The surface that this nanobody comes to cover on a bacterial single-stranded DNA-binding protein is largely helical, with neighboring strand and loop residues completing it. It offers a mixture of hydrophobic, polar and charged side chains.

Target sequence: MPTVNELLEEAKSELSHLQSGEIFLVRDLFKGYDWNRISRSDRLLLGTLFLNYIKTNNIGVVPIEKTSSGQQKYEKSDNNGDTKQSR

Starting nanobody: QLQLVESGGGLVQAGGSLRLSCTASGSTDGMGWFRQGPGKEREFVAYIRGSDGSTYYADSVKGRFTISRDNAKNTLYLQMNSLKSEDTAVYYCAAVPAYSNSDESVWGKGTRVTVSS

Here is the predicted structure of the unmutated complex.
Amino acid sequence: MPTVNELLEEAKSELSHLQSGEIFLVRDLFKGYDWNRISRSDRLLLGTLFLNYIKTNNIGVVPIEKTSSGQQKYEKSDNNGDTKQSR
Amino acid sequence: QLQLVESGGGLVQAGGSLRLSCTASGSTDGMGWFRQGPGKEREFVAYIRGSDGSTYYADSVKGRFTISRDNAKNTLYLQMNSLKSEDTAVYYCAAVPAYSNSDESVWGKGTRVTVSS
């Protein structure tokens, strides 16, 4: 099983594959079977670390309202971080 | 169902130490400490992973705080050394129940730590 730090780095690397305006959950950054193998306590820690990363870095991702089940939603911004490839 | 009770908070001079305790009423998986300072959102402090006992710390407390767990006593500890005024907060214990009817974490009521300069 990967450490939570390894999981966080995987989530960070997947952010570059998102397009402007996409709304996602942390789980969407993983293959379904990989996500299902992560314990609930590790999912809590991963979610906490990911939110902290987003809030402390200017990477073009913002937290938005939670789902009805309480999961934190995020949106990929169409601001400065996304315009490089639209030349 | 699962209840968490924190203790050990108090008033301490900057540079001092405190040890917080959190006793769980039942079986838990991962456990951790969070804190909420005046006018701030609740923030992560430290966590112990249930599966292998790995520890994780917020950058602001690394090297000063130590999280530990006594499974026989169902008790989580936070040893806080070299305290700063920025550490002033209500400290919350959080845990994931080993058995759960929901995905939600369980939180204690908190214990207040005040660091005077």

All structures here are predicted, and effects on binding are calculated from their interfaces, not measured. Residues are numbered sequentially along each chain, without an antibody numbering scheme. Each step mutates the binder that is the running best, initially the starting nanobody.

Step 1. What happens with D29L, R49S and S102P, one mutation in each of the binding loops CDR1, CDR2 and CDR3?

Prediction: The combination is disfavored by the calculation. Neither the starting nanobody nor this variant can be placed on the target with confidence, so contacts cannot explain the difference. The starting sequence remains the running best.

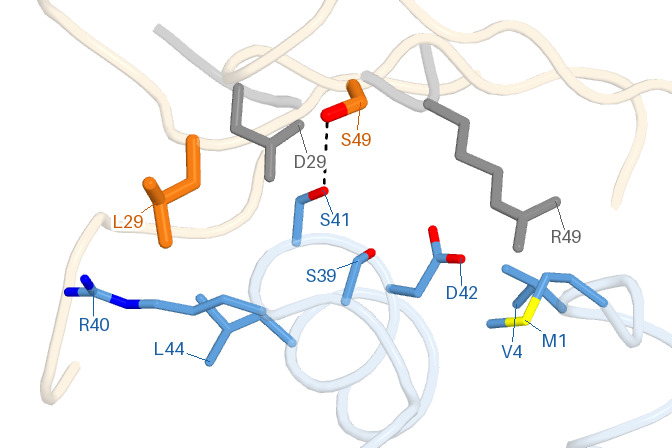
R49S and D29L are shown near target V4, R40, S41, D42 and L44, with old side chains in gray, new ones in orange and target residues in blue. These views use one predicted model apiece and draw its polar contacts as dashes; a bond that most other predictions lack is treated as absent in the text.

Step 2. How does the binder fare with S100P, N101S and S105K, all in CDR3?

Prediction: It is more likely to bind, by the model, and all three mutations are kept. A credible binding position now emerges, with binder S101 grazing target R40 and binder K105 grazing target T48. Binder P100 makes no consistent contact, though proline may help by restricting the loop's shape. No single mutation can take the credit.

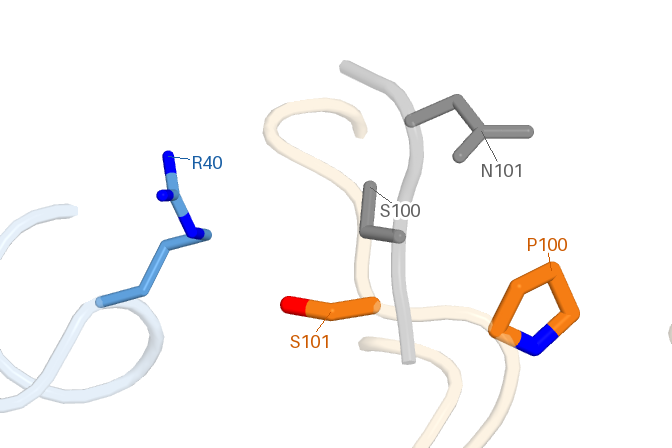
S100P and N101S are shown with target R40.

Step 3. What follows from D52G in CDR2 together with V96D and A98P in CDR3?

Prediction: The set is predicted to be beneficial and is carried forward. Binder position 52 has no lasting contact before or after. Binder V96 rests against target S41 and L44, whereas D96 keeps only L44, and the new P98 brushes target R40.

Nearby, binder P97 and S101 gain backbone hydrogen bonds to target R40, and binder D103 settles against target L44. This suggests a better-seated CDR3, although the mutations' separate effects are unknown.

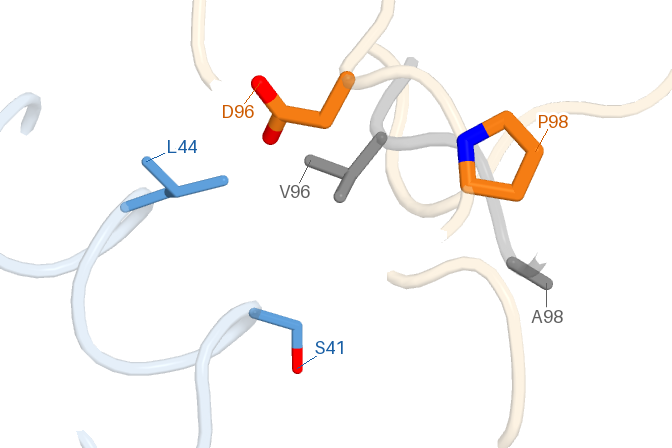
V96D and A98P are shown with target S41 and L44.

Step 4. Y99D exchanges an aromatic ring in CDR3 for a short acidic side chain. What is the effect?

Prediction: The calculation strongly favors it, and D99 joins the running best. Where the tyrosine lies against target R40, the aspartate makes a backbone hydrogen bond to it. Binder P97 gains packing against target L44, while binder D103 meets target Q71 and forms a backbone-to-backbone hydrogen bond with target S69.

In exchange, target R40 loses its hydrogen bond with binder S101 and its salt bridge with binder D103. An acid may suit the arginine's surroundings, but the benefit plausibly comes from the wider rearrangement of the loop.

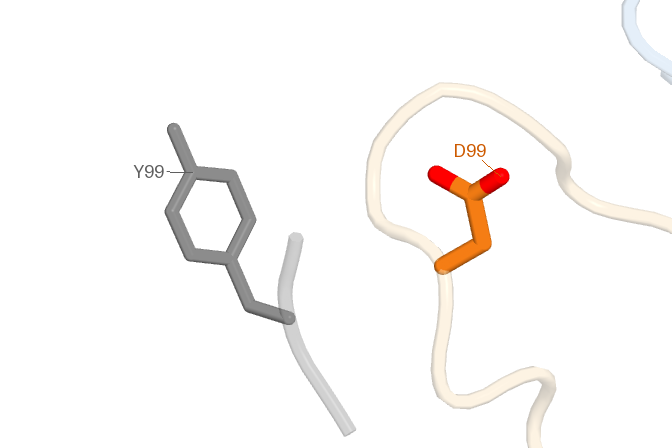
Y99D is shown with the unmutated binder laid onto the variant's pose and no target residue near enough to draw.

Step 5. What does R49T do in CDR2?

Prediction: This mutation is predicted to be strongly deleterious. Binder R49 forms a salt bridge with target D42, while the short, uncharged threonine only skims target L45. Binder Y56 picks up contact with target V4, which apparently cannot make up for the lost charge pair.

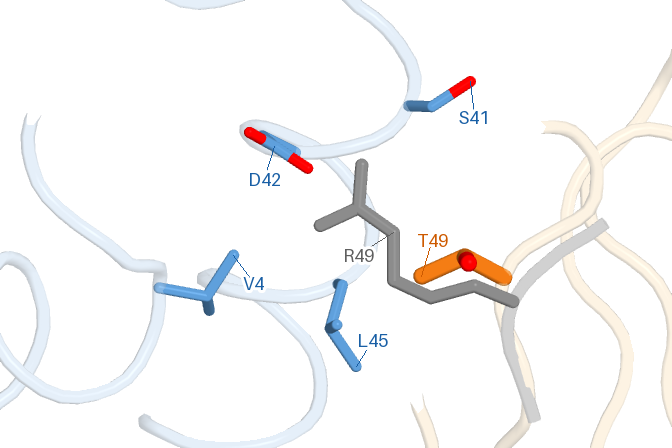
R49T is shown with target V4, S41, D42 and L45.

Step 6. How do D29S in CDR1 and S101A and D103G in CDR3 compare with the running best?

Prediction: The variant is far less likely to bind, by the model, and has no reliable placement. Beforehand, binder D29 and S101 only brush target S41 and S69, respectively. Binder D103 does much more, fitting against target L44, G70 and Q71 and bonding to the backbone of S69. Glycine removes that side chain and loosens the loop, making D103G the likeliest cause, though it is not tested alone.

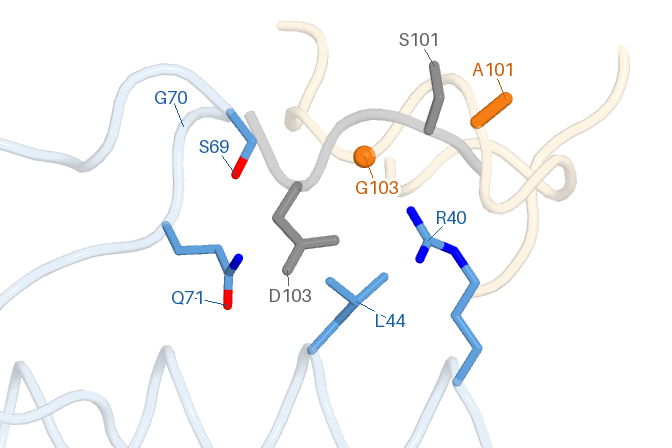
D103G and S101A are shown with target R40, L44, S69, G70 and Q71.

Step 7. D96I puts a branched hydrophobic residue near the start of CDR3. How does it fare?

Prediction: It is heavily disfavored by the calculation. Binder D96 lies against target L44, so isoleucine might seem a natural partner, yet the model can no longer dock the binder confidently. The aspartate's small size or polarity may support the loop's shape in a way that this contact does not reveal.

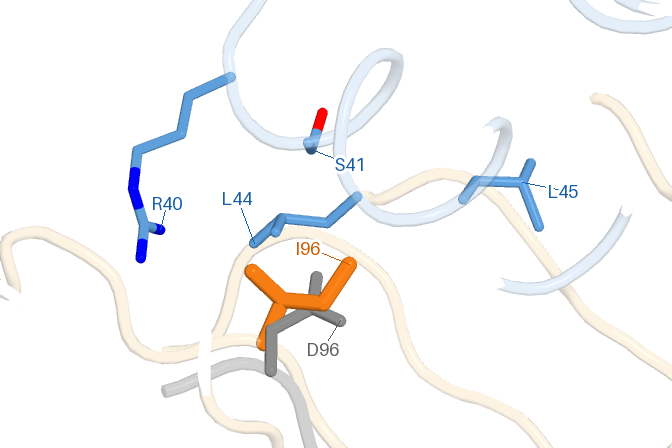
D96I is shown with target R40, S41, L44 and L45.

Step 8. What comes of P97A, at the next position along CDR3?

Prediction: Binding becomes much less likely in the model. Alanine preserves the backbone hydrogen bond to target R40 but loses the proline's packing against target L44. The ring probably matters as a hydrophobic surface, as a restraint on the backbone, or both.

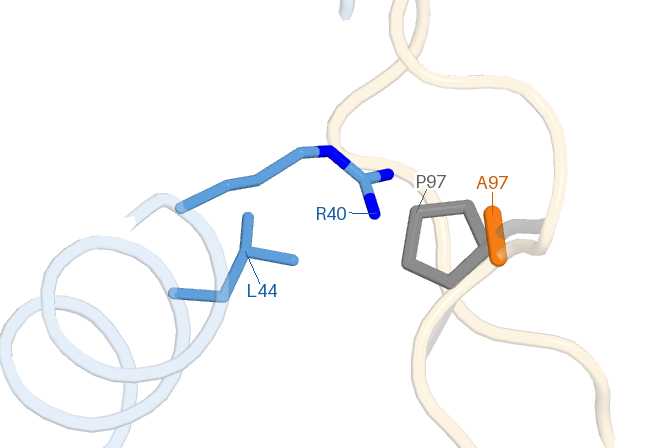
P97A is shown with target R40 and L44.

Step 9. What happens when R49T is combined with E104K and K105L in CDR3?

Prediction: The trio is strongly disfavored by the calculation, which finds no trustworthy complex. In the running best, binder R49 and E104 form salt bridges with target D42 and K66, respectively, and E104 also lies against target G70. Binder K105 both hydrogen bonds to and rests on target T48.

Lysine at 104 would face a like charge, and a leucine side chain at 105 cannot hydrogen bond. Since R49T is already damaging alone, their share of the loss is uncertain.

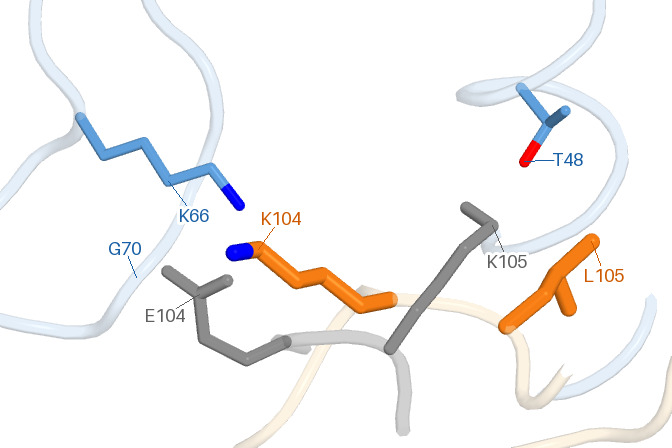
E104K and K105L are shown with target T48, K66 and G70.

Step 10. How does CDR3 respond to D96L, P100W and S101Y?

Prediction: Together they are predicted to be highly deleterious, leaving the binder's position uncertain. Leucine replaces the aspartate beside target L44, echoing D96I. Binder P100 and S101 make only glancing contact with target R40 and S69, respectively, but that need not mean there is room for aromatic rings. Any of the three could disturb the loop.

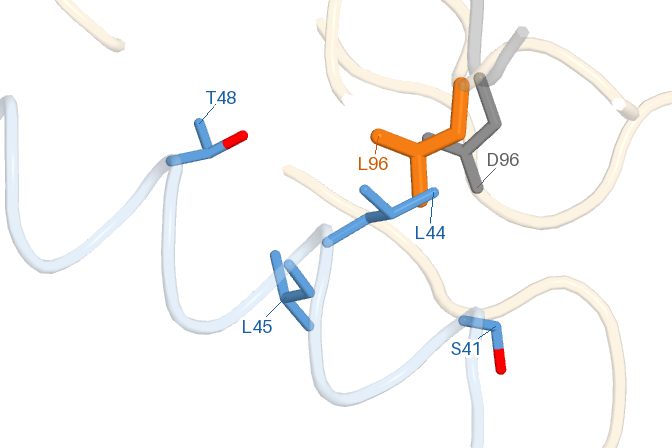
D96L is shown with target S41, L44, L45 and T48.

Step 11. What is the result of P100S, S102P and E104L in the same loop?

Prediction: By the model, this variant is much less likely to bind, and no dependable pose is found. Binder P100 has little contact with target R40 to lose. Binder S102, however, makes a backbone hydrogen bond to that arginine, which proline could disrupt by reshaping the chain. Leucine at 104 also cannot keep the salt bridge to target K66. Either or both may be responsible.

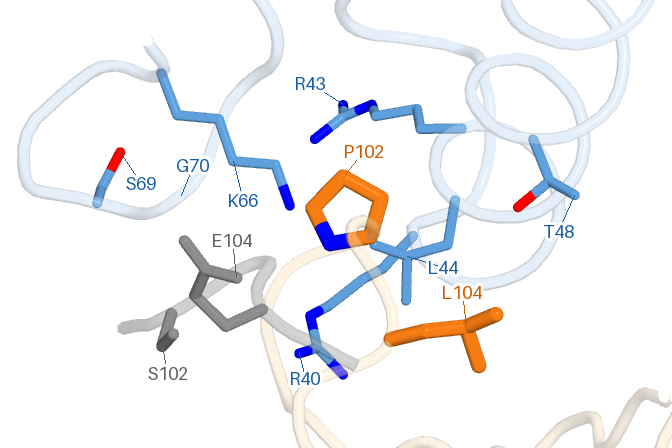
S102P and E104L are shown with the variant laid onto the earlier design's pose, near target R40, L44, K66, S69 and G70.

Step 12. What if P100S comes with the aromatic mutations E104Y and K105F?

Prediction: The calculation disfavors this set. Binder S100 makes a backbone hydrogen bond to target R40, which the proline only grazes. Binder Y104 stays against target G70 but trades the salt bridge with target K66 for a hydrogen bond to the backbone of target S69. Binder F105 lies on target L44, whereas the lysine engages target T48.

Binder D96 gains a salt bridge to target R40, but binder D99 loses its bond there, and binder P97 and D103 lose their packing against target L44. The new contacts seem not to repay the old ones, and the design from step 4 remains the running best.

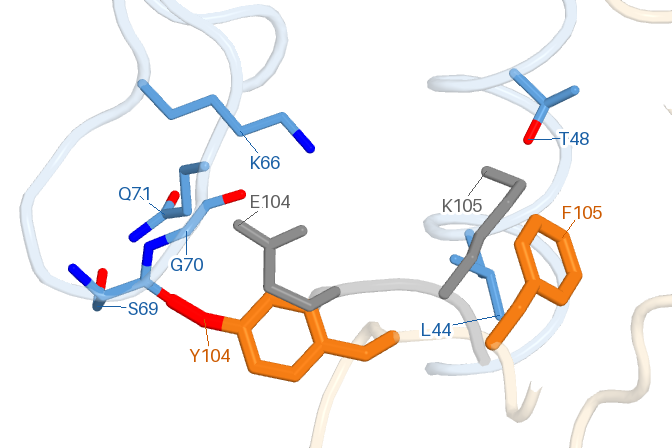
E104Y and K105F are shown with target L44, T48, K66, S69, G70 and Q71.

Step 13. How do the CDR3 mutations D96E, S102D and K105I fare?

Prediction: A large deleterious effect is predicted, with no convincing placement on the target. Glutamate keeps the charge at binder position 96 but adds length beside target L44. S102D changes a residue whose backbone bonds to target R40, and isoleucine lacks the lysine's amino group for bonding to target T48. Their individual costs cannot be separated.

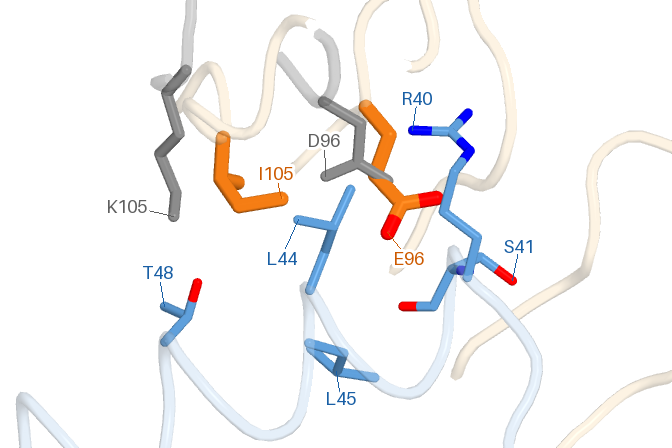
D96E and K105I are shown with target R40, S41, L44, L45 and T48.

Step 14. What does Y56V do at the edge of CDR2?

Prediction: It is sharply disfavored by the calculation. Binder Y56 spans target L45 and L49, about a helical turn apart, while valine reaches only L49. The broad ring appears to cover this hydrophobic patch better than a small branched side chain.

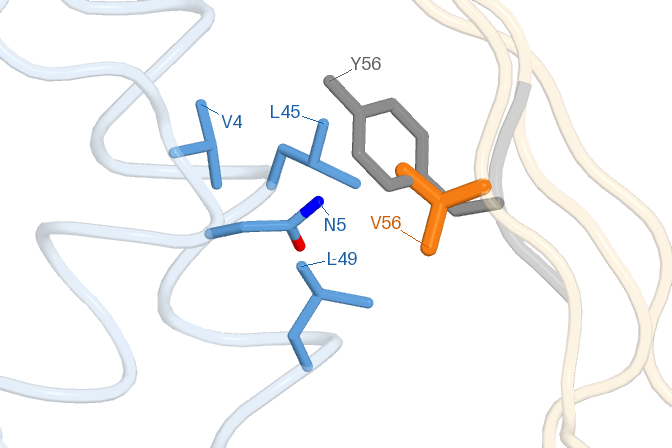
Y56V is shown with target V4, N5, L45 and L49.

Step 15. G30A adds a methyl group in CDR1. What is the outcome?

Prediction: The mutation is predicted to be beneficial and enters the running best. Neither glycine nor alanine contacts the target consistently. Elsewhere, binder P100 now nestles against target R40, while binder F34 loses its packing with target T48. The effect is presumably indirect, perhaps through a firmer backbone or altered packing between loops, but the contacts do not settle it.

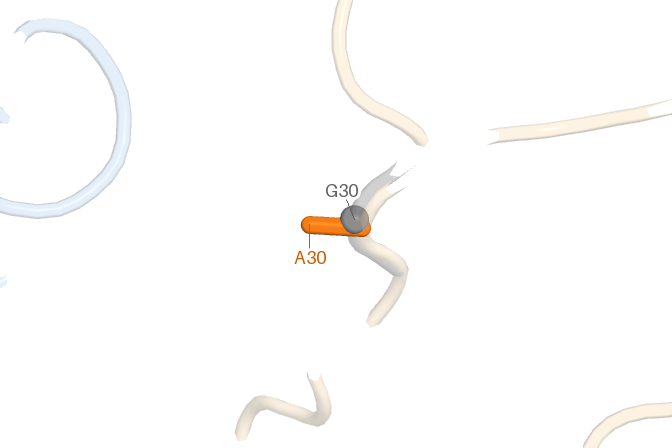
G30A is shown with no target residue close enough to draw.

Step 16. How does K105N, near the end of CDR3, affect this design?

Prediction: The model makes binding far less likely and cannot place the variant with confidence. Binder K105 offers target T48 both a hydrogen bond and a long chain to pack against. Asparagine is also polar, but may be too short to do both jobs.

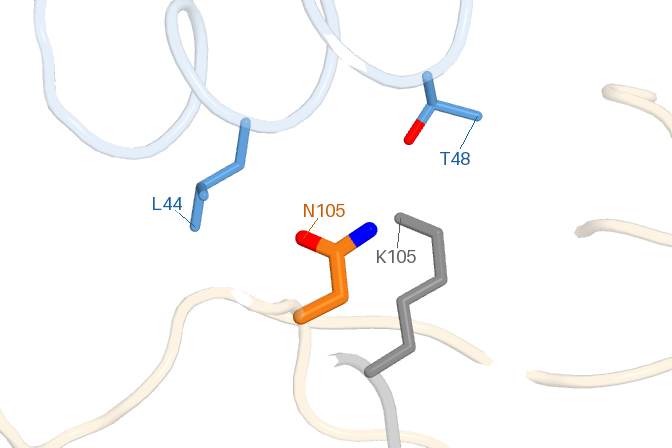
K105N is shown with target L44 and T48.

Step 17. What is the effect of Y56I, beside CDR2?

Prediction: Isoleucine here is predicted to be strongly deleterious and is not kept. It retains the tyrosine's contact with target L45 and reaches target V4, but gives up target L49. In the binder's framework, E41 loses its salt bridge to target K55, and F44 loses its packing against target T48 and N52.

New contacts from binder F34 to target T48 and binder E104 to target K66 apparently do not compensate. As with valine, only one of the two leucines is covered, which suggests that spanning both matters.

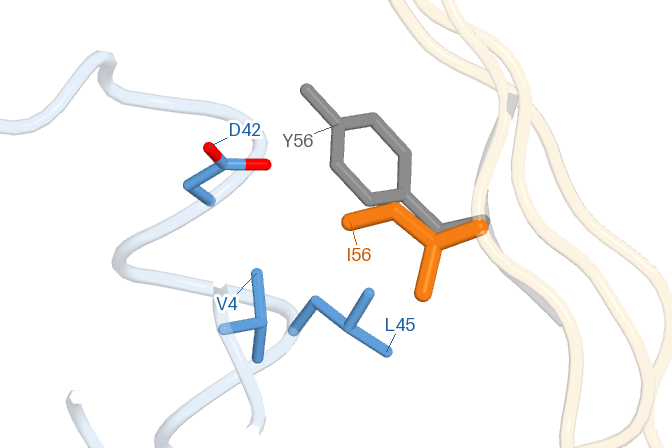
Y56I is shown with target V4, D42 and L45, with the unmutated binder laid onto the variant's pose.

The best design overall is the one from step 15, carrying G30A, D52G, V96D, A98P, Y99D, S100P, N101S and S105K. By the model, it is far more likely to bind than the starting nanobody, and its interface is predicted with confidence.

Final sequence: QLQLVESGGGLVQAGGSLRLSCTASGSTDAMGWFRQGPGKEREFVAYIRGSGGSTYYADSVKGRFTISRDNAKNTLYLQMNSLKSEDTAVYYCAADPPDPSSDEKVWGKGTRVTVSS

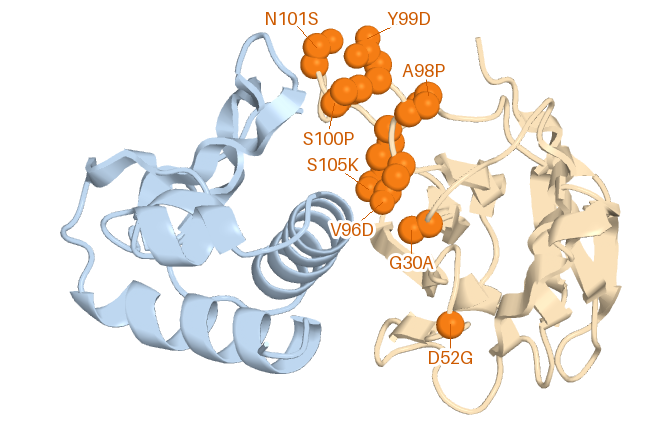
The final complex is shown with the target in pale blue, the binder in pale orange and side chains that differ from the start as orange spheres.

The predictions favor a binder that covers the target's helical leucines and pairs with the charges around them. Binder Y56 spans target L45 and L49, supported by binder Y47 on target L45 and binder F44 on target T48, L49 and N52. Around these aromatic rings, basic binder R49 pairs with target D42, acidic binder E104 with target K66, and acidic binder E41 with target K55 and R87. The roles of binder E41, F44 and Y47 rest on the modelled structure alone, since none is mutated.

In CDR3, the predictions favor compact residues and prolines, with binder P97, D99 and S102 making backbone hydrogen bonds to target R40. Binder D96, P97 and D103 gather around target L44, D103 also bonds to the backbone of target S69, and the long, polar binder K105 reaches target T48. Away from direct contact, alanine is preferred to glycine at binder position 30.

The calculations argue against removing the binder's arginine at 49, replacing the ring at 56 with a branched aliphatic side chain, losing the proline at 97, keeping tyrosine at 99 or shortening the lysine at 105. They also discourage adding large hydrophobic residues to CDR3, even at position 96, right beside a target leucine.